The target is an ArnR1-like winged helix-turn-helix domain-containing protein from Hadesarchaea archaeon.

Target sequence: MGITEDIQWLKSDEGSLLTIFAIIAKSGPCSLRQIKMSYSKNGDWWPVKLYVKMLEEKKIVEEREGEYSLTEYGKKILETIKATEDLTAL

Starting antibody Fv (heavy chain H: and light chain L:, each numbered sequentially): VH: EVQLVESGGGLVQPGGSLRLSCAASGFTIDDDAMHWVRQAPGKGLEWVASIYTEMGSTSYADSVKGRFTISADTSKNTAYLQMNSLRAEDTAVYYCARLDVDIDTSRGGTPTLNSYWGQGTLVTVSS VL: DIQMTQSPSSLSASVGDRVTITCRASQSISSILAWYQQKPGKAPKLLIYSASRLASGVPSRFSGSRSGTDFTLTISSLQPEDFATYYCQQYRTRRWTFGQGTKVEIK

Here is the predicted structure of the unmutated complex.
Amino acid sequence: MGITEDIQWLKSDEGSLLTIFAIIAKSGPCSLRQIKMSYSKNGDWWPVKLYVKMLEEKKIVEEREGEYSLTEYGKKILETIKATEDLTAL
Amino acid sequence: EVQLVESGGGLVQPGGSLRLSCAASGFTIDDDAMHWVRQAPGKGLEWVASIYTEMGSTSYADSVKGRFTISADTSKNTAYLQMNSLRAEDTAVYYCARLDVDIDTSRGGTPTLNSYWGQGTLVTVSS
Amino acid sequence: DIQMTQSPSSLSASVGDRVTITCRASQSISSILAWYQQKPGKAPKLLIYSASRLASGVPSRFSGSRSGTDFTLTISSLQPEDFATYYCQQYRTRRWTFGQGTKVEIK
């Protein structure tokens, strides 16, 4: 139903959402500060809060006491990407 | 309600100093960035400095680096801009600003980005 | 730094006109671009973020678009309250940069 569209949405805008998704997949549960630090080595983390909240709205990630992790739907997205993509950065 | 209120502007001679304040209410400044943006009379917007209090980092425009210092006092929920060695070209209205994520209830609770600006404080550098 | 080249610097229009303002980034900023409206004596107000998303409370006659490093703000039917100066701004990096502004004046 929406998983293929959500994967394409994650890849949109030069992959910024996909990068944030991958950080949470790898390092979750993680704080917004930890995501910001991982997103940009040069401190270019300005859009991270907005994009994390958009992932949360789509039920791809969830927040508990200031920490973010993948939902069960987010884990399904991750496994689908791994099965169809050879992405070592994930 | 989010509010930002600048203060500390005034008339100063070249080479002088001023400290601007940006008092914040309706949010806590320690969780993301605060910015100073200036606008010379009749001119456009120019970014001056940013502080990311949680991350412990600052950034400055090349035109002010070494002369201006941005800081924050989280206990007072206030950001500051210390301006030293002022020049005529620093004459401007100085705004403090913040970008933050809000919930747009008119669109079913969708996260959105909004900007918050103070009303500005005028700094005039003149002999 | 990333330069934002905005055009035109000014334009005259009538109520009801379609208005288009453009902004070009000197390098890729993804879609991390904002448009602001500023009226005399007031602070800027965010209209558009992420190149094409409306900020809260902004009328739907405002829209934004991106093609590569070229960005467009469109007002589909100009209203009396829309006479103002408009700025684009990249916020892709910590070192924000603004376009030089476009003044929209009543014809």

All structures and binding outcomes here are computed from modeled complexes, not measured.

In the starting template, H:Tyr52 rests on target Trp45, while L:Arg94 touches Gly43 and makes a backbone hydrogen bond to Asp44. Does the H:Y52L, L:R94V mutant gain or lose affinity?

Prediction: It loses affinity. H:Leu52 still meets Trp45 and L:Val94 reaches Trp46, but the Asp44 bond disappears and H:Met55 leaves Trp45. A looser grip on this target loop may be responsible.

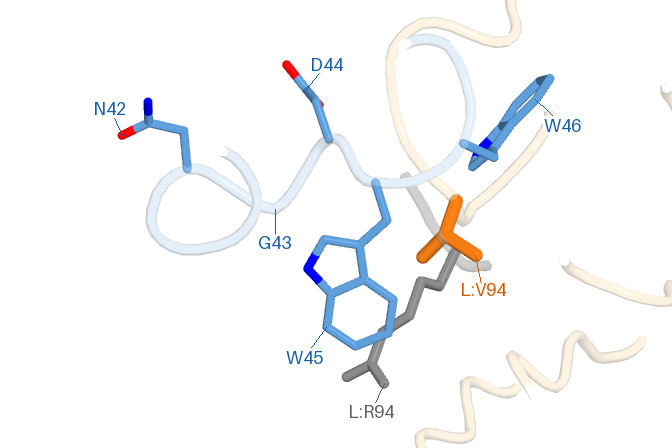
L:R94V beside target Asp44, Trp45 and Trp46, with the old side chain gray, the new one orange and target residues blue. These views use one predicted model apiece and draw its polar contacts as dashes; only those that persist from model to model count as bonds in the text.

H:Tyr52 and H:Leu99 lie against target Trp45 and Trp46, respectively. Is the H:Y52N, H:L99E mutant an improvement for binding?

Prediction: No, it is on par. The binder shifts, H:Asn52 only grazes Asp44, and H:Glu99 finds no stable partner. The contacts do not explain why losing this packing is tolerated.

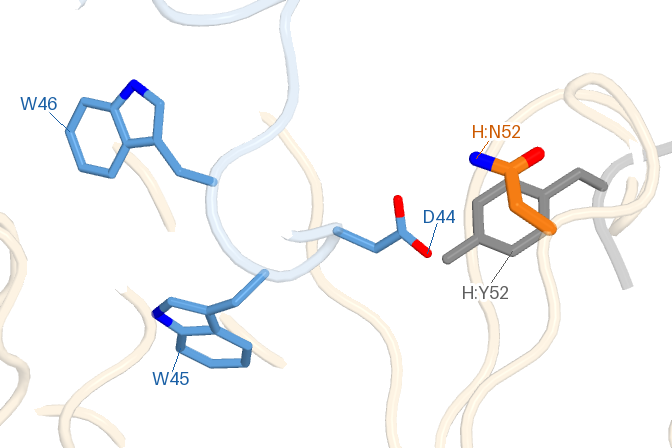
H:Y52N near target Asp44, Trp45 and Trp46.

H:Glu54 lies against target Arg33 and forms a backbone hydrogen bond with it. Is H:E54H a gain, a loss or a wash?

Prediction: A wash. The histidine rests on Lys36 instead, apparently an even trade.

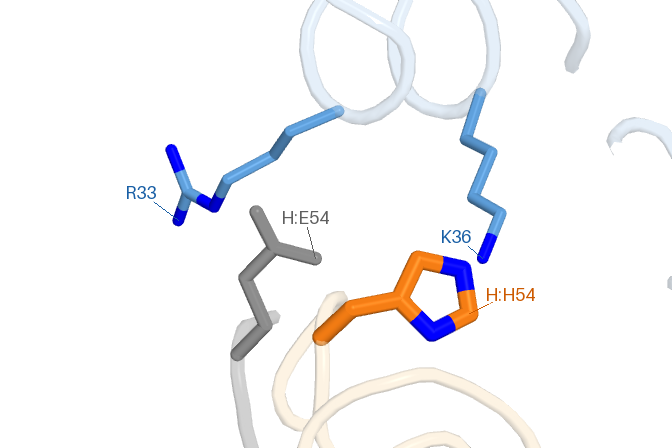
H:E54H with target Arg33 and Lys36.

H:Asp100 forms a salt bridge with target Lys49, and H:Val101 nestles against Lys49, Leu50 and Lys53. Would H:D100E with H:V101I compromise the binder's hold?

Prediction: Yes, severely. The mutant cannot be placed reliably on the target. Both side chains grow, which may crowd this helix, though neither substitution is tested alone.

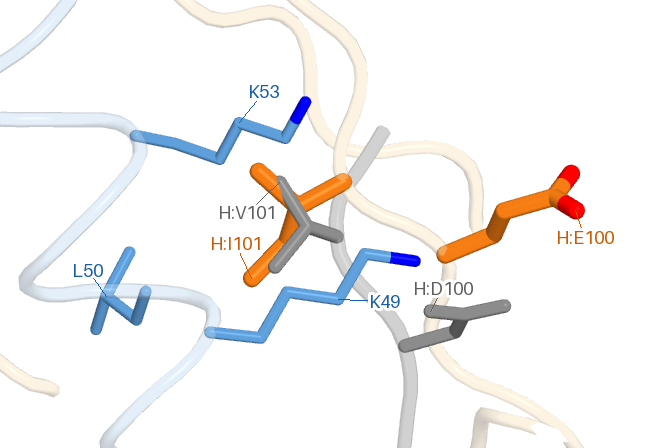
H:D100E and H:V101I by target Lys49, Leu50 and Lys53.

L:Ser28 just brushes target Glu14. Does L:S28I raise or lower affinity?

Prediction: It raises affinity, and this mutant becomes the template. Isoleucine presses against Glu14, probably because it offers more surface than serine, and L:Arg92 gains a salt bridge to Asp44.

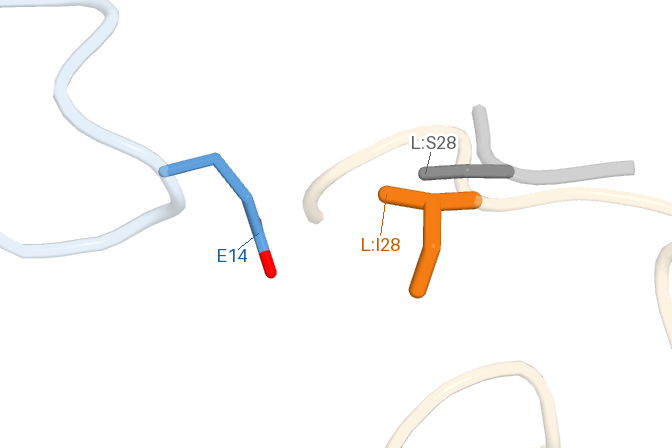
L:S28I next to target Glu14.

H:Glu54 now contacts target Arg33 and pairs with Lys36, and L:Ser31 hydrogen-bonds to Asp13. L:Arg53 skims Met54, as L:Thr93 does Asp44. Does combining H:E54L, L:S31T, L:R53S and L:T93S improve binding?

Prediction: No, it is a step backward. H:Leu54 meets Arg33 and Met37 but cannot form the salt bridge. L:Thr31 loses the backbone bond to Asp13, and neither new serine contributes much. The binder also shifts, shedding contacts with both Trp45 and Trp46, so the cost is probably shared.

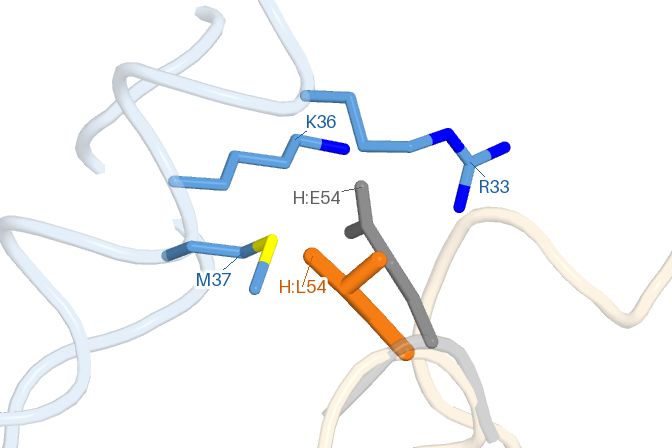
H:E54L with target Arg33, Lys36 and Met37, the old binder laid onto the new pose.

L:Ser31 holds target Asp13 through side-chain and backbone hydrogen bonds. What is L:S31R: gain, loss or wash?

Prediction: A large loss. Arginine keeps the backbone bond and adds a salt bridge to Asp13, while H:Ser57 loses Trp45 and L:Arg94 picks it up. These contacts hardly explain the drop; the site may simply suit serine's small size.

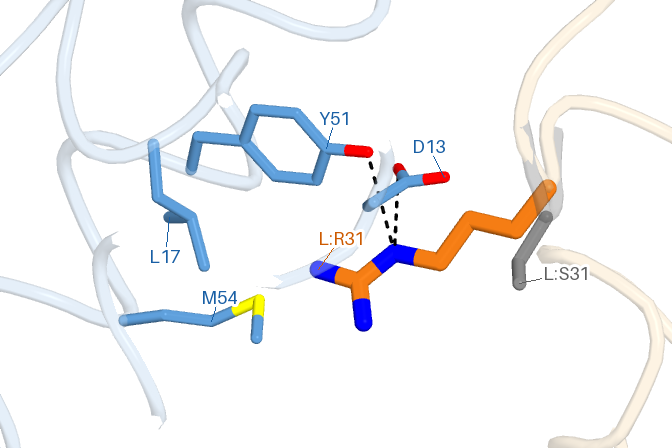
L:S31R among target Asp13, Leu17, Tyr51 and Met54.

H:Pro111 sits on target Lys53, Met54 and Glu57, L:Ser30 hydrogen-bonds to Glu14, and L:Arg94 engages Asn42 through Asp44. Would H:P111L, L:S30G and L:R94S together weaken the hold?

Prediction: Unlikely; the hold probably tightens, and all three enter the template. H:Leu111 keeps proline's partners and adds a backbone hydrogen bond to Glu57, plausibly through the amide hydrogen that proline lacks. L:Ser94 meets Trp46, while L:Gly30 only grazes Asp13. In the shifted pose, H:Ala33 reaches Trp46 and H:Ile103 reaches Glu56 and Glu57. These gains seem to outweigh lost contacts with Glu14, Lys36 and Lys49.

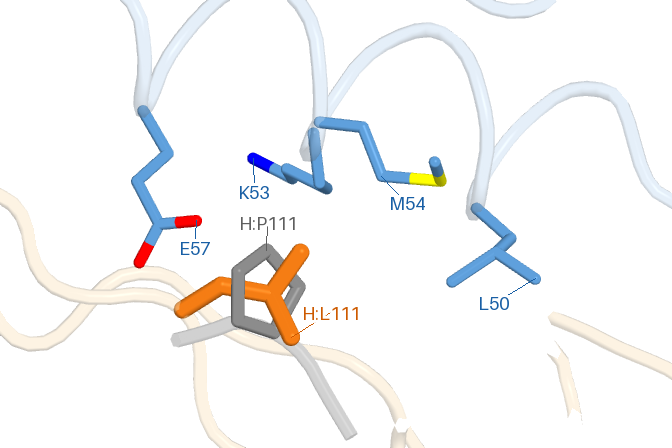
H:P111L against target Lys53, Met54 and Glu57.

H:Tyr52 and H:Ser57 touch target Trp45, the serine with a hydrogen bond. H:Val101 contacts Lys49, Leu50 and Lys53, and H:Gly109 skims Glu57 and Lys59. Does the H:Y52F, H:S57K, H:V101I, H:G109H mutant gain or lose affinity?

Prediction: Neither. H:Phe52 adds Trp46 and H:His109 settles on Glu56, Glu57 and Lys59. However, H:Lys57 drops the hydrogen bond, H:Ile101 loses Lys49, and H:Gly108 releases Lys59. Isoleucine's tolerance here casts suspicion on H:D100E in the earlier pair, although the template differs.

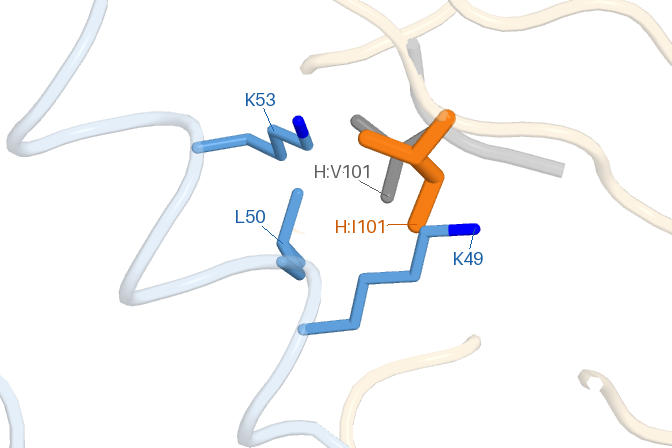
H:V101I beside target Lys49, Leu50 and Lys53.

H:Ile103 and H:Leu111 cover the target helix from Lys53 to Glu57. L:Thr93 makes a backbone hydrogen bond to Trp46, which L:Ser94 also touches. Is the H:I103K, H:L111I, L:T93Y, L:S94L mutant a better binder?

Prediction: No, it is a long step backward. H:Ile111 and L:Leu94 preserve the old contacts. H:Lys103 pairs with Glu56 but abandons Lys53 and Glu57. L:Tyr93 turns to Asp44, and both its Trp46 bond and the packing of L:Trp96 on Trp46 vanish. One salt bridge seems poor compensation.

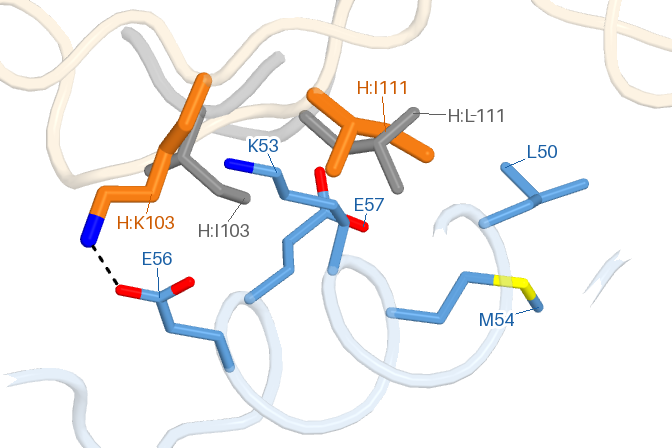
H:L111I and H:I103K along target Lys53, Met54, Glu56 and Glu57.

H:Asp32 lightly touches target Lys49, while H:Val101 lies on Lys49, Leu50 and Lys53. Is H:D32S with H:V101P a gain, a loss or a wash?

Prediction: A gain, and both are carried forward. H:Ser32 has no lasting contact, and proline keeps valine's partners. The H:Asp100 salt bridge to Lys49 returns and H:Ala33 reaches Trp45, though H:Glu54 loses Lys36. Proline may stiffen the loop favorably, but its effect is not isolated.

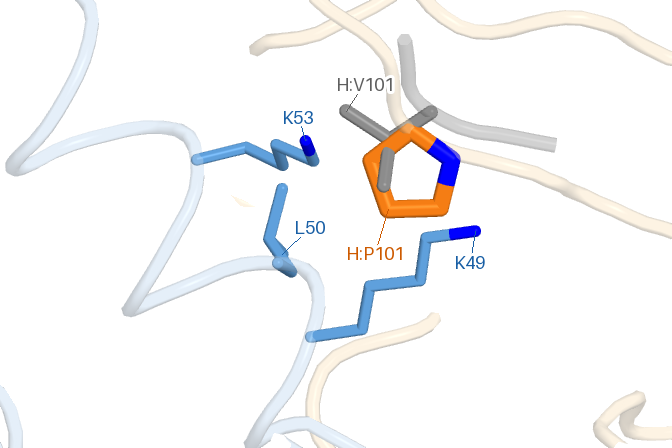
H:V101P against target Lys49, Leu50 and Lys53.

L:Arg92 now forms salt bridges with target Asp13 and Glu14. Would L:R92Y loosen the hold?

Prediction: Unlikely; it stays about the same. Tyrosine retains only the packing on Asp13, suggesting that these charge pairs add little, perhaps because water competes for them.

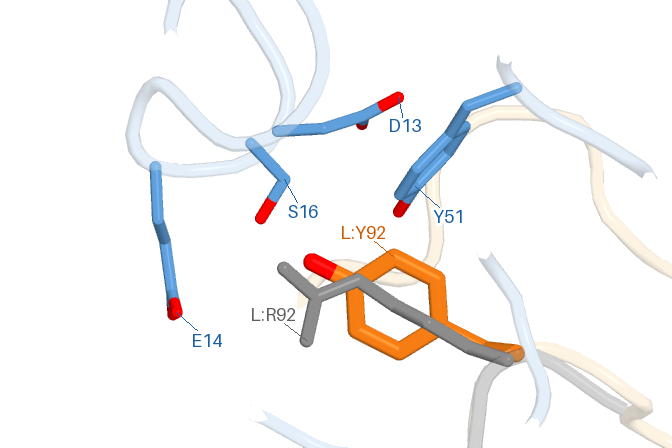
L:R92Y near target Asp13 and Glu14.

H:Met55 leans on target Met37. Does H:M55F strengthen or weaken affinity?

Prediction: Neither. The ring spreads over Arg33, Lys36 and Met37, but L:Ser94 loses Trp45, which may offset the wider contact.

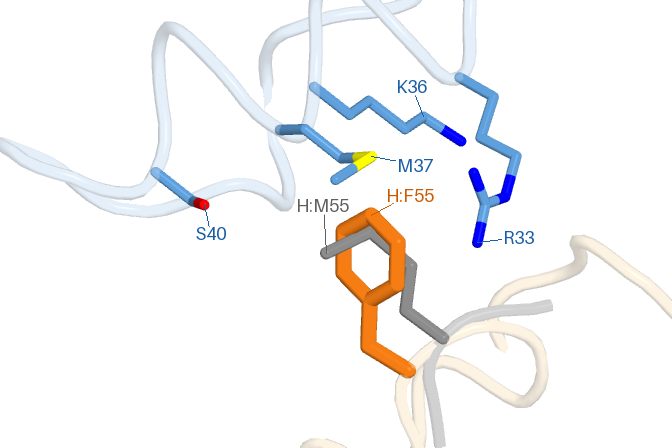
H:M55F with target Arg33, Lys36 and Met37.

H:Glu54 pairs with target Arg33, and L:Arg92 with Asp13 and Glu14. H:Pro101 rests on Lys49, Leu50 and Lys53, while L:Ser94 bonds to Asp44 and touches Trp45 and Trp46. Do H:E54D, H:P101E, L:R92A and L:S94K improve on the template?

Prediction: No, the mutant is far worse, with no dependable binding pose. Placing charges against Leu50 and the tryptophans could be costly, but the four effects cannot be separated.

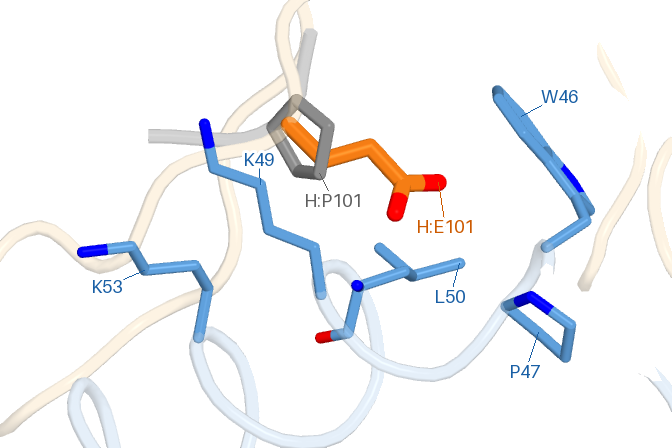
H:P101E near target Lys49, Leu50 and Lys53, the mutant laid onto the template's pose.

H:Met55 contacts target Met37, L:Ile28 now only brushes Glu14, and L:Ser52 has no steady partner. Are H:M55F, L:I28S and L:S52G together a gain, a loss or a wash?

Prediction: A wash. Phenylalanine again spans Arg33, Lys36 and Met37, L:Ser28 grazes Asp13, and L:Gly52 stays clear. Isoleucine's earlier advantage may have faded when the pose shifted.

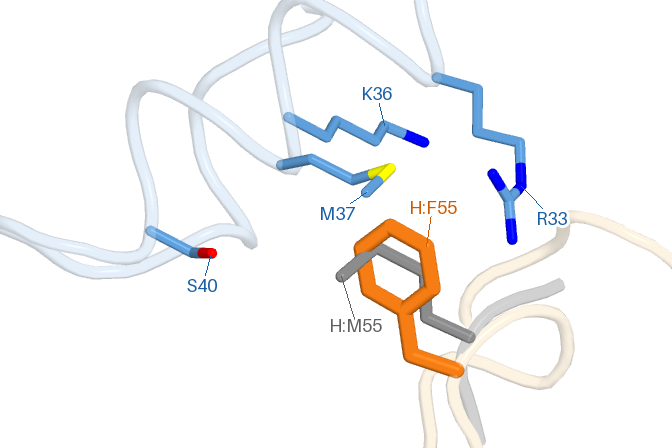
H:M55F beside target Arg33, Lys36 and Met37.

H:Leu111 lies on target Lys53 and Glu57, with a backbone hydrogen bond to the latter. Would H:L111Y compromise the hold?

Prediction: Unlikely; it is essentially unchanged. Tyrosine keeps the same contacts, and L:Ile32 picks up Met54. The backbone bond may matter more than side-chain size here.

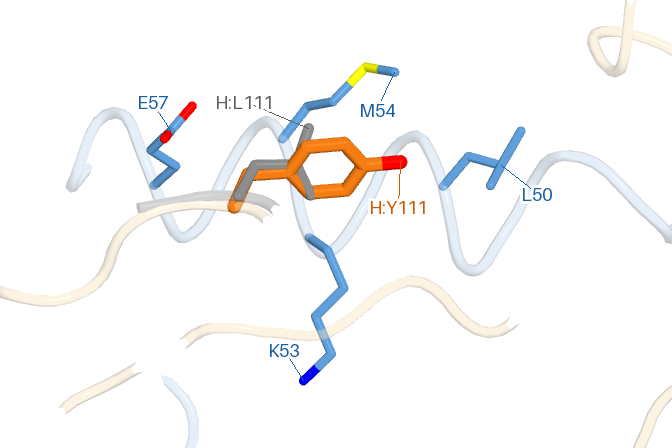
H:L111Y by target Lys53, Met54 and Glu57.

H:Tyr52 touches target Lys36 and Trp45, H:Glu54 pairs with Arg33, H:Met55 meets Met37, and H:Ile103 covers Lys53, Glu56 and Glu57. Does the H:Y52S, H:E54H, H:M55F, H:I103L mutant gain or lose affinity?

Prediction: It gains affinity and becomes the template. H:Ser52 keeps Trp45, H:His54 hydrogen-bonds to Arg33, and H:Leu103 retains isoleucine's partners. H:Phe55 now lies among Leu32, Arg33, Lys36 and Val48, with a backbone bond to Lys36. H:Ser57 and H:Ser59 add hydrogen bonds to Lys36 and Trp45, respectively. H:E54H and H:M55F were each neutral alone, so removing the bulky tyrosine may let this loop seat more closely.

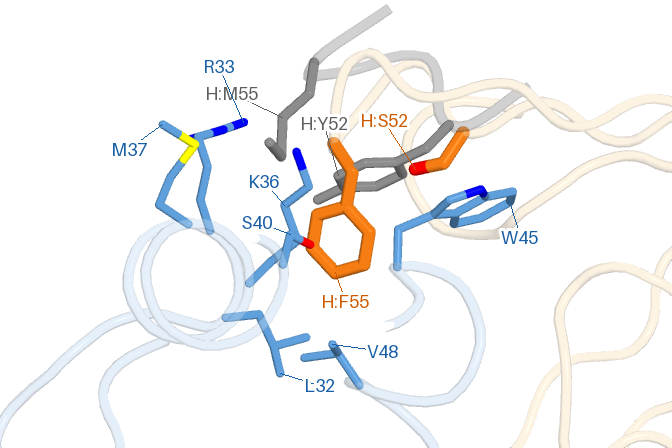
H:M55F and H:Y52S among target Leu32, Arg33, Lys36, Trp45 and Val48.

This mutant is the best overall, predicted to bind far better than the starting design: VH: EVQLVESGGGLVQPGGSLRLSCAASGFTIDDSAMHWVRQAPGKGLEWVASISTHFGSTSYADSVKGRFTISADTSKNTAYLQMNSLRAEDTAVYYCARLDPDLDTSRGGTLTLNSYWGQGTLVTVSS VL: DIQMTQSPSSLSASVGDRVTITCRASQIIGSILAWYQQKPGKAPKLLIYSASRLASGVPSRFSGSRSGTDFTLTISSLQPEDFATYYCQQYRTSRWTFGQGTKVEIK

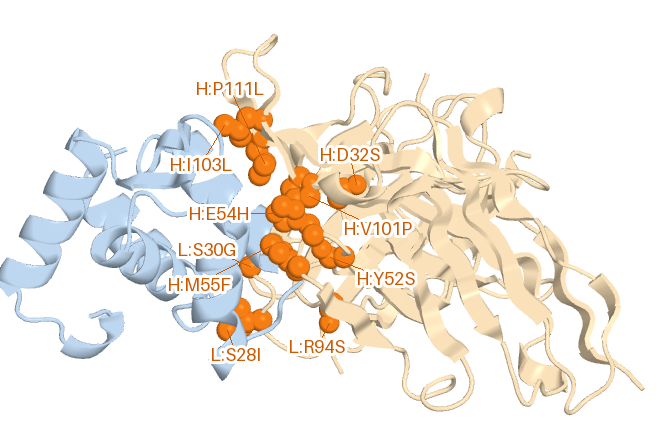
The final complex, with the target pale blue, the binder pale orange and side chains that differ from the start as orange spheres.

The predictions favor enclosing target Trp45 and Trp46 with small residues (H:Ala33, H:Ser52, H:Ser57, L:Ser94) alongside larger hydrophobic ones (H:Leu99, L:Tyr91, L:Trp96). Along the helix from Lys49 to Glu57, they favor proline at H:101, an aliphatic side chain at H:103, and leucine or tyrosine making a backbone bond at H:111. H:Asp100 and H:Asp102 pair with that helix's lysines. Near target Arg33 and Lys36, H:His54 and H:Phe55 do best as part of a combination that includes H:Ser52.

The clearest thing to avoid is arginine in place of L:Ser31. Glutamate at H:100 or H:101, lysine at H:103, and valine, leucine or lysine at L:94 are also suspect, though they appear only alongside other substitutions. Extra salt bridges alone do not reliably improve predicted binding to this target.